User: Arginine is the signature residue of this site, recurring across its helices and loops. The target is a bacterial sulfotransferase family protein, and the binder a 93-residue minibinder.

Target sequence: MRVFVLNTGRCGSVTLARACEELTNYTVGHESRARRVGDDRLDYPDQHIEIDNRLSWFLGELDERYGAEPLYVHLRRDPLQVARSFARRWENGNPAGVINAFAGALVIRPQPWPGEQRLEVCRFYVRTVTANIEAFLADKPHQMTVWLDEAEEWFPQLWERIGGEGDADAALKRFEVQHNAS

Starting binder: MNINDLSPEELEKFNQKLQEKLEGYVSEKHKEEIGSIDDLDLDKPAERAIFKEILRELLEKNGDPEFKELLHMMTAIFFGIEPDDFDLDEFLR

In silico complex, binder last:
């Protein structure tokens, strides 16, 4: 089975990827083909989990290649928290590549973005990508919509649904807060 | 260097070059991790812990001082801190 985890970015994708590394019967990629072009970009092996927010830009070809057979996981976080996370990076002088591409090429402006409008653009990005994922998923028989804060509830269900093998308890612990990490 | 004087486009290009240099020092698995840390939200304690874990793993596998300096610069920029004002060793303690 192939599993595609769709998200806007900044939804805990690396945490999920680290948790999924405990699986012994799946390969796991996080943006593993993001540097490829052409047919190789979407050529994923069977028994693979891909977590890649950029797949939201390839949904038409993803559907054409794999259709209804994969499990599609829509990984969500509160959309305002996502937008604020994107905006803070931009304010720090390190905008996410997808935000820079969206704000610079898809939202045409003749002037640099004023600081007070950066959050608005990030909210628009999050809304746009979320709507596109939801439209793609509308006719998919194998799907899960999951919220990052609720991983203790849905992660065991994901593991069972894919027939996961390995240390499921170790995997789930990846979502726990580490107070000594500071 | 004063990263605050760069436009967003200039800083994005600078960060791409920095990541390309970092990937030259590491295995394919770690190239994927360097390229994908953009998805971490370091305001969340669990994701900050994962980021520190990644950096410790990278430094354990490669002791080259230039590699450590590149990681230092990447991390400082990721927090929006001038590299001269950031202490990577303290961050990883």
């Amino acid at each position: 089975m192939r599993v595609f985890v769709l998200n806007t970015g900044r939804c805990g994708s690396v945490t999920l990827a680290r948790a999924c590394e405990e699986l012994t019967n799946y390969t796991v990629g996080h943006e593993s083909r993001a540097r490829r072009v052409g047919d190789d970009r979407l050529d994923y092996p069977d028994q693979h989990i891909e977590i890649d927010n950029r797949l939201s830009w390839f949904l038409g070809e993803l559907d054409e290649r794999y259709g209804a057979e994969p499990l599609y996981v829509h990984l969500r976080r509160d959309p305002l928290q996502v937008a604020r996370s994107f905006a803070r990076r931009w304010e720090n002088g390190n905008p996410a590549g997808v935000i820079n591409a969206f704000a610079g090429a898809l939202v045409i402006r003749p002037q640099p973005w004023p600081g007070e409008q950066r959050l608005e653009v990030c909210r628009f990005y999050v809304r746009t990508v979320t709507a596109n994922i939801e439209a793609f998923l509308a006719d998919k028989p194998h799907q899960m919509t999951v919220w990052l804060d609720e991983a203790e509830e849905w992660f065991p269900q994901l593991w069972e649904r894919i027939g996961g093998e390995g240390d499921a308890d170790a995997a789930l612990k990846r979502f726990e807060v580490q107070h000594n990490a500071s | 260097m004063n990263i605050n004087d760069l436009s967003p486009e200039e800083l994005e290009k600078f960060n791409q070059k920095l990541q390309e240099k970092l990937e030259g020092y590491v295995s394919e698995k770690h190239k994927e991790e360097i390229g994908s840390i953009d998805d971490l939200d370091l305001d969340k304690p669990a994701e900050r812990a994962i980021f520190k874990e990644i950096l410790r793993e990278l430094l354990e596998k490669n002791g080259d001082p230039e590699f450590k300096e590149l990681l230092h610069m990447m991390t400082a920029i990721f927090f929006g801190i001038e590299p001269d004002d950031f202490d990577l060793d303290e961050f990883l303690r």

Advisor: Every structure and outcome here is computed, and none is confirmed by experiment.

User: Binder Lys44 sits in a loop, its contacts unknown because the starting design has no reliable placement. What does K44I do to affinity?

Advisor: Raises it, by prediction, making this mutant the current lead. Ile44 rests against target Arg77 and Leu148, and that packing probably helps the binder settle.

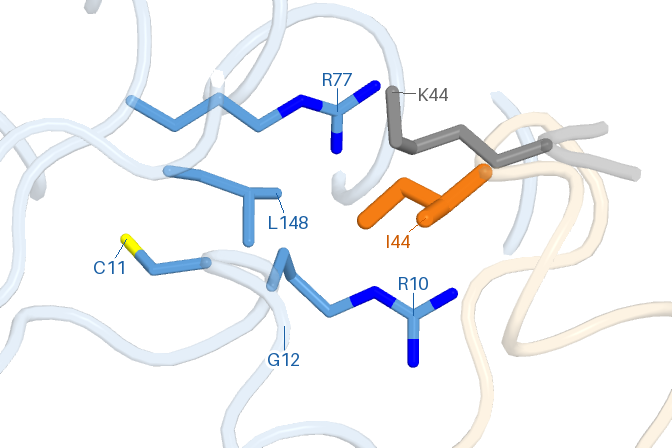
K44I near target Arg10, Arg77 and Leu148, with the old side chain gray, the new one orange and target residues blue. Throughout, dashed lines are the polar contacts of just the one model drawn; the description keeps to bonds found in a majority of the models.

User: Besides that Ile44 packing, binder Gln19 in helix 1 grazes target Asn94, and binder Ala46 in helix 3 brushes target Phe175 and its neighbors. Would Q19R+I44R+A46I be a step backward?

Advisor: No, the prediction is more like standing still, so the lead stays. In a shifted pose, Arg19 hydrogen-bonds to target Gly93 and Asn94, and Ile46 meets target Phe175 and Glu176. Arg44 keeps the packing but brings positive charge near target Arg77, perhaps offsetting those gains.

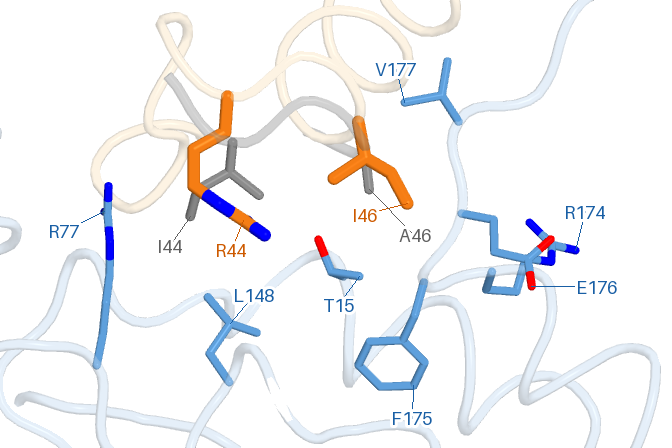
I44R+A46I near target Arg77, Leu148, Phe175 and Glu176.

User: Binder Glu32 in helix 2 has no lasting contact, while Ile44 lies against target Arg77 and Leu148. Estimate whether E32R+I44M improves, impairs or maintains binding.

Advisor: Likely improves it greatly, and this becomes the current lead. Met44 keeps both partners and adds target Cys11 and Gly12, while Arg32 only skims target Glu21 and His30. Binder Gln19 gains a hydrogen bond to target Arg89. Flexible methionine may fit better, but neither edit can take sole credit.

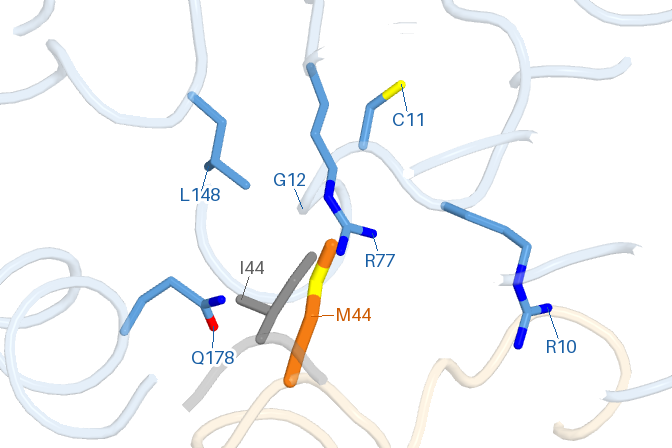
I44M near target Cys11, Gly12, Arg77 and Leu148.

User: Binder Glu33 in helix 2 makes a backbone hydrogen bond to target His30. The binder loop's Asp39 bonds to target Asn53 and Arg54 but lies near the like-charged target Glu31. What is the net effect of E33F+D39K?

Advisor: A large predicted loss in binding, so both edits are dropped. The pose shifts and Phe33 holds no contact. Lys39 pairs with target Glu31 but approaches target Arg54, apparently trading one repulsion for another.

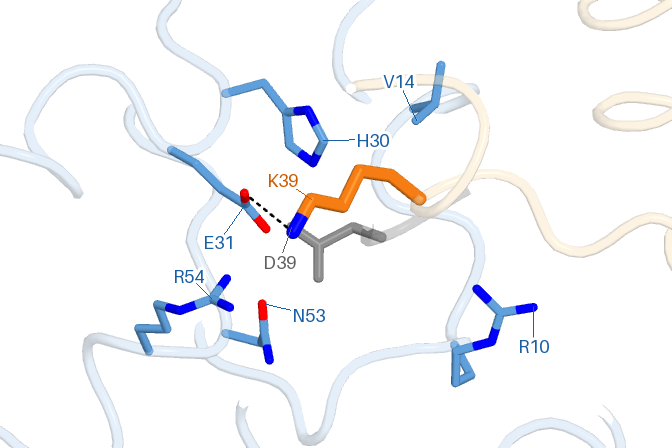
D39K near target His30, Glu31, Asn53 and Arg54.

User: Take the same Glu33 and Asp39, plus binder Ile50 in helix 3, which leans on target Arg18. Is E33Q+D39N+I50V a stronger binder than the current lead?

Advisor: Yes, it is predicted to be stronger, and it takes the lead. Gln33 keeps the backbone bond and adds hydrogen bonds to target Arg18 and Glu21. Asn39 bonds to target Glu31, and Val50 still meets target Arg18. Neutral amides both donate and accept hydrogen bonds, which may suit these patches of mixed charge, though no edit is isolated.

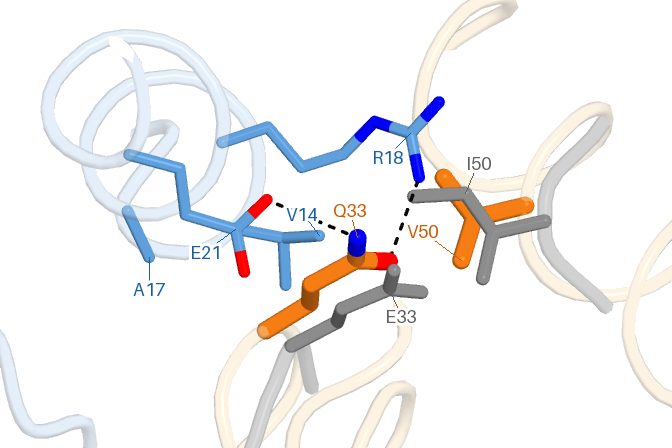
E33Q+I50V near target Val14, Arg18 and Glu21.

User: The binder loop's Asp41 forms salt bridges with target Arg10 and Arg77. Binder Glu12 in helix 1 contacts target Gly93 and Pro95, and binder Phe79 in helix 4 grazes target Asn92. I'm worried E12R+D41W+F79S might wreck binding. Should I be?

Advisor: Yes, binding is predicted to worsen sharply, and the lead stands. Trp41 lies against target Arg89 and Asn92, Arg12 hardly reaches the target, and Ser79 loses touch. The missing salt bridges are a plausible cause.

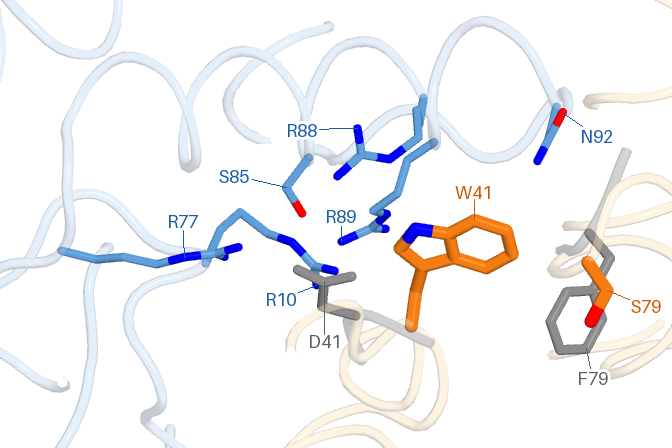
D41W+F79S near target Arg10, Arg77, Arg89 and Asn92.

User: Binder Met74 in helix 4 just brushes target Asn94. What does M74L do to affinity?

Advisor: Nothing meaningful; predicted affinity holds steady, and the lead keeps methionine. Leu74 has no persistent contact, suggesting this position adds little to the interface.

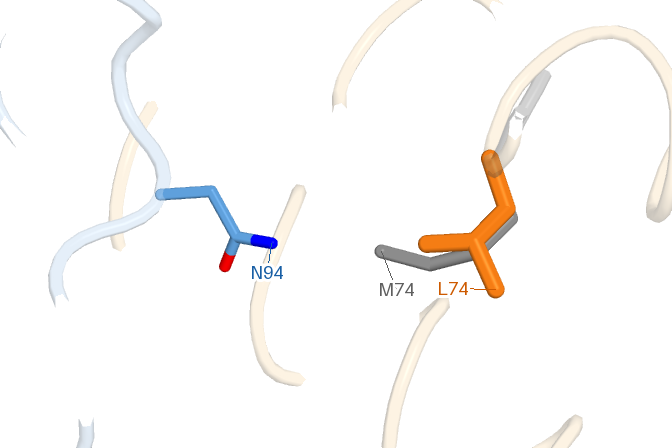
M74L near target Asn94.

User: Binder Gln33 bonds to target Arg18, Glu21 and His30. Binder Glu23, in helix 1, and Phe79 lightly touch target Arg35 and Asn92, respectively. Would E23I+Q33Y+F79A be a step backward?

Advisor: Yes, modelled binding worsens greatly, so none is kept. The binder shifts, Ile23 sits free and Ala79 remains marginal. Tyr33 rests on target Arg18 without glutamine's hydrogen bonds, which may explain part of the loss.

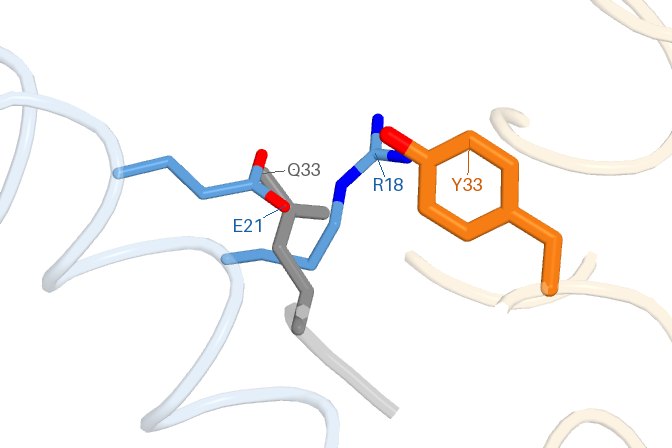
Q33Y near target Arg18 and Glu21, with the old binder laid onto the new pose.

User: Binder Ile34 in helix 2 nestles against target Val14 and makes a backbone bond to target His30. Does I34Y improve, impair or maintain binding?

Advisor: It is expected to impair it severely, so Ile34 stays. The mutant has no dependable placement. Tyrosine's ring may be too bulky for the space beside target Val14.

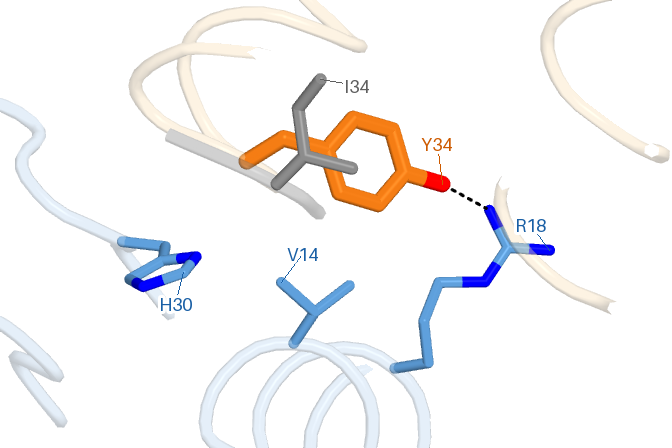
I34Y near target Val14, Arg18 and His30.

User: Binder Pro45 in helix 3 touches target Ala181. In binder helix 4, Met74 grazes target Asn94, while Phe78 makes a backbone bond to target Asn92. What is the net effect of P45I+M74A+F78G?

Advisor: A heavy net loss in predicted binding, leaving the lead unchanged. No trustworthy pose emerges, so contacts cannot explain it. Replacing a rigid proline and removing two large side chains might unsettle the binder's own fold.

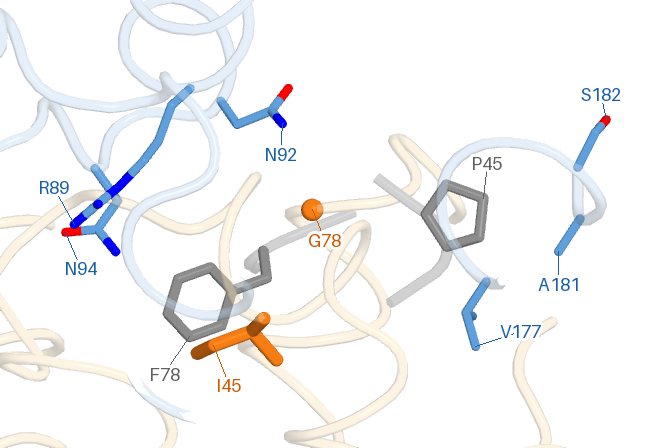
P45I+F78G near target Asn92, Val177 and Ala181, with the mutant laid onto the earlier design's pose.

User: Binder Glu47 in helix 3 lies against target Val14. Is E47W a stronger binder than the current lead?

Advisor: No, far weaker by prediction, and it is set aside. The binder cannot be placed with confidence, possibly because tryptophan needs more room than this spot offers.

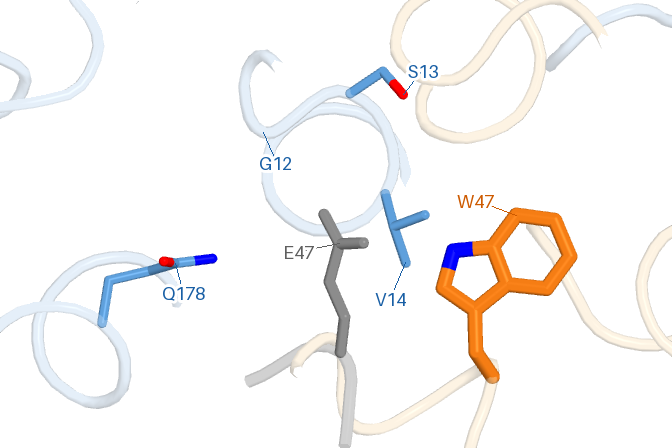
E47W near target Gly12, Val14 and Gln178, with the mutant laid onto the earlier design's pose.

User: Back to binder Ile34, with its contacts to target Val14 and His30. Should I worry that I34N might wreck binding?

Advisor: Yes, computed binding falls steeply, and the lead holds. Asn34 keeps the backbone bond and adds a hydrogen bond to target Arg18, yet loses the packing with target Val14. Together with the tyrosine result, this suggests the position needs a moderately sized hydrophobic side chain.

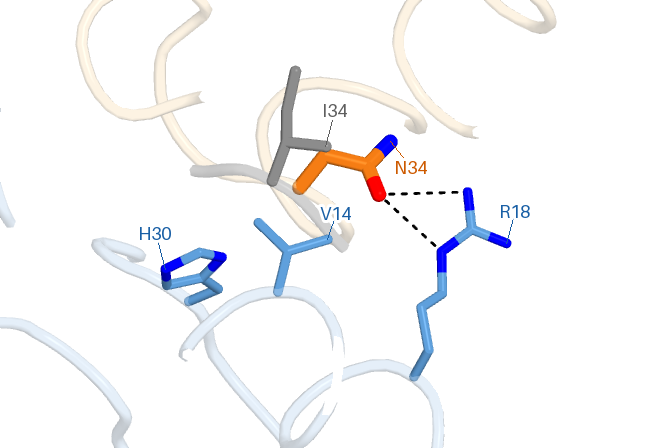
I34N near target Val14, Arg18 and His30.

User: The binder loop's Asp38 forms salt bridges with target Arg54 and Arg89 and bonds to target Gly97's backbone. Binder Arg32 skims the area around target His30, and binder Ile77 in helix 4 contacts target Asn94. What does R32Y+D38Y+I77E do to affinity?

Advisor: Lowers it greatly in the prediction, so the edits are discarded. No credible pose remains. Removing an acid from between two arginines is a likely cost, though the other edits may contribute.

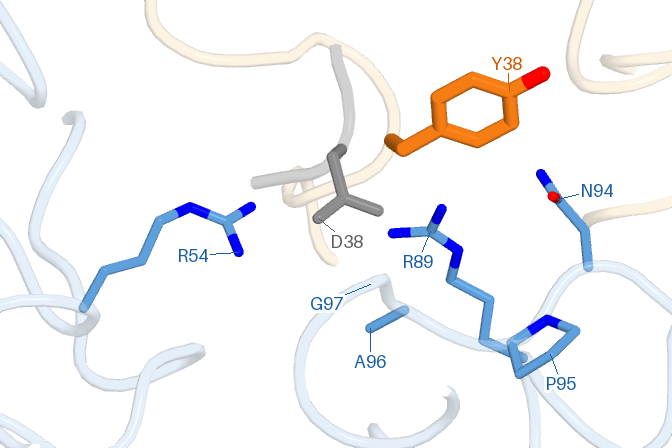
D38Y near target Arg54, Arg89 and Gly97, with the mutant laid onto the earlier design's pose.

User: In the binder loop, Asn39 hydrogen-bonds to target Glu31, while Leu42 has no regular partner. Would N39S+L42I be a step backward?

Advisor: Yes, predicted binding worsens, and the lead stays. Ser39 bonds to both target Glu31 and Arg54, while binder Asp38 loses its packing with target Ala96. These contacts do not clearly explain the decline.

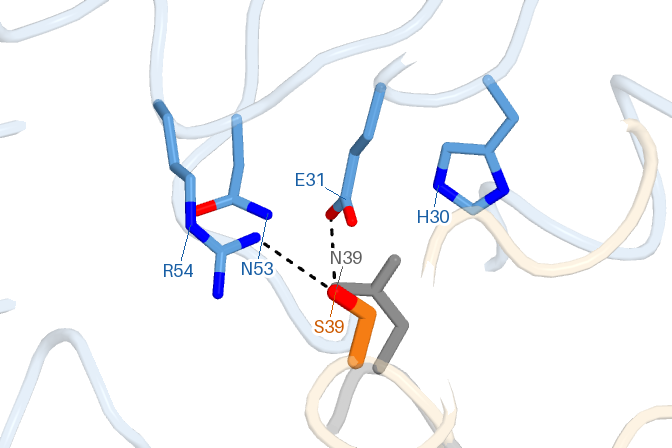
N39S near target Glu31, Asn53 and Arg54.

User: Binder Asp38 pairs with target Arg54 and Arg89, binder Asp41 with target Arg10 and Arg77, and binder Arg32 makes only glancing contact. Estimate whether R32L+D38V+D41H improves, impairs or maintains binding.

Advisor: Likely impairs it badly, so nothing carries forward. The prediction finds no settled pose, plausibly because neither valine nor histidine supplies the negative charge those arginines attract.

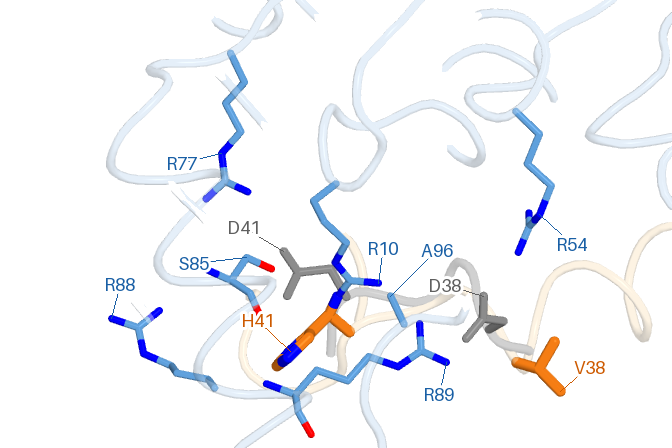
D38V+D41H near target Arg10, Arg54, Arg77 and Arg89.

User: The binder loop's Gly35 brushes target His30 and Glu31, while binder Val50 and Ile77 rest on target Arg18 and Asn94, respectively. What is the net effect of G35T+V50D+I77Q?

Advisor: A large net loss in computed binding, and the lead is unchanged. The placement is too uncertain to read contacts. Threonine may restrict the loop, or the two other polar replacements may spoil packing.

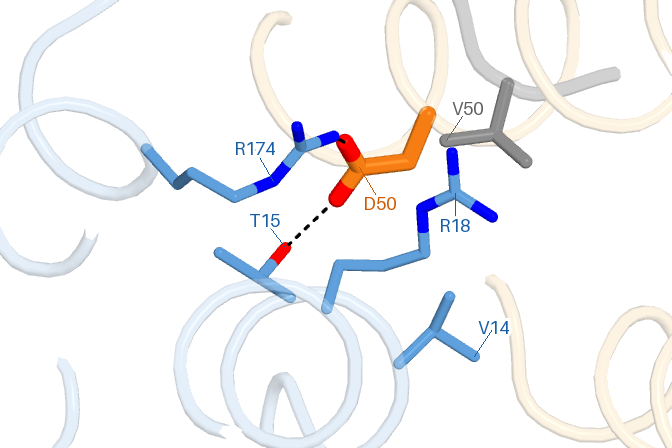
V50D near target Val14, Thr15 and Arg18.

User: Consider binder Val50 alone, against target Arg18. Is V50M a stronger binder than the current lead?

Advisor: No, it is predicted to be weaker, so valine remains. Met50 still contacts target Arg18, but binder Glu53 loses its salt bridge to that arginine. The longer side chain may disturb the pairing.

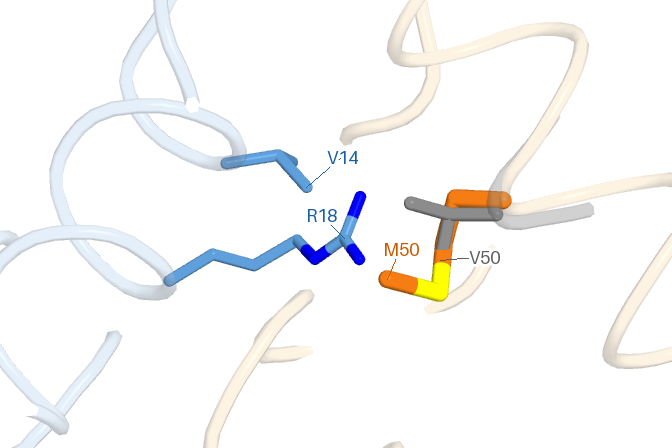
V50M near target Val14 and Arg18.

User: The binder loop's Leu40 makes a backbone bond to target Arg10. Binder Asp38 bridges target Arg54 and Arg89, and binder Val50 meets target Arg18. I'm worried D38M+L40E+V50L might wreck binding. Should I be?

Advisor: Yes, binding is predicted to be far worse, and the mutant is dropped. It has no reliable pose. Losing Asp38's charge is again a suspect, though that position never changes alone.

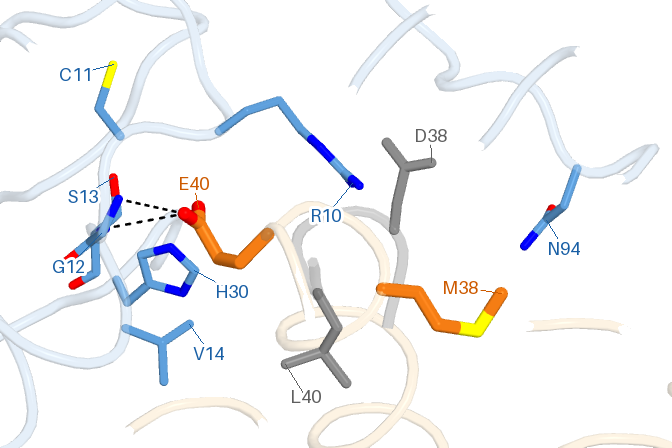
D38M+L40E near target Arg10, Val14, His30 and Asn94.

User: Which design comes out best overall?

Advisor: The one carrying E32R+E33Q+D39N+K44M+I50V. It is predicted to bind far better than the start, with a confidently modelled interface.

Final binder: MNINDLSPEELEKFNQKLQEKLEGYVSEKHKRQIGSIDNLDLDMPAERAVFKEILRELLEKNGDPEFKELLHMMTAIFFGIEPDDFDLDEFLR

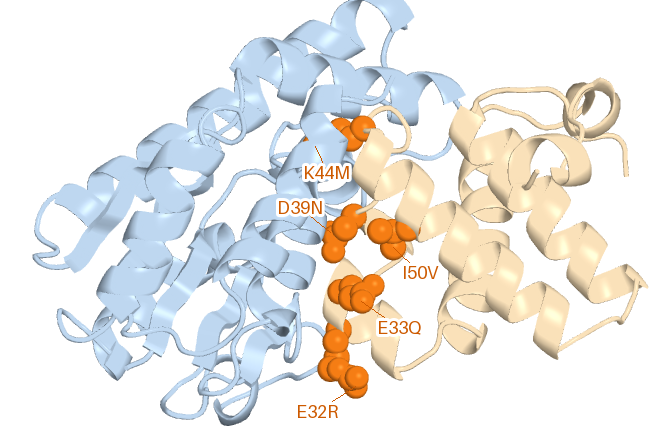
The whole final complex, with the target pale blue, the binder pale orange and side chains that differ from the start as orange spheres.

User: What does this target want from a binder?

Advisor: The predictions favor an acidic loop facing the target's arginines. Binder Asp38 pairs with target Arg54 and Arg89, binder Asp41 with target Arg10 and Arg77, and binder Asp43 with target Arg88. Where the target mixes charges, they favor neutral amides, as in binder Gln33 and Asn39. Both lessons rest on modelled contacts and combined edits.

Single edits speak more directly to packing. They favor binder Ile34 against target Val14, compact binder Val50 over methionine beside target Arg18, and a hydrophobic residue over lysine at binder position 44, where the final methionine meets target Arg77. Binder Asn15, Gln19, Ile77 and Phe78 add contacts around target Asn92 to Asn94.

The predictions disfavor large aromatics at binder positions 34 and 47, trading the packing of Ile34 for a hydrogen bond, and combinations that strip the charge from Asp38 or Asp41.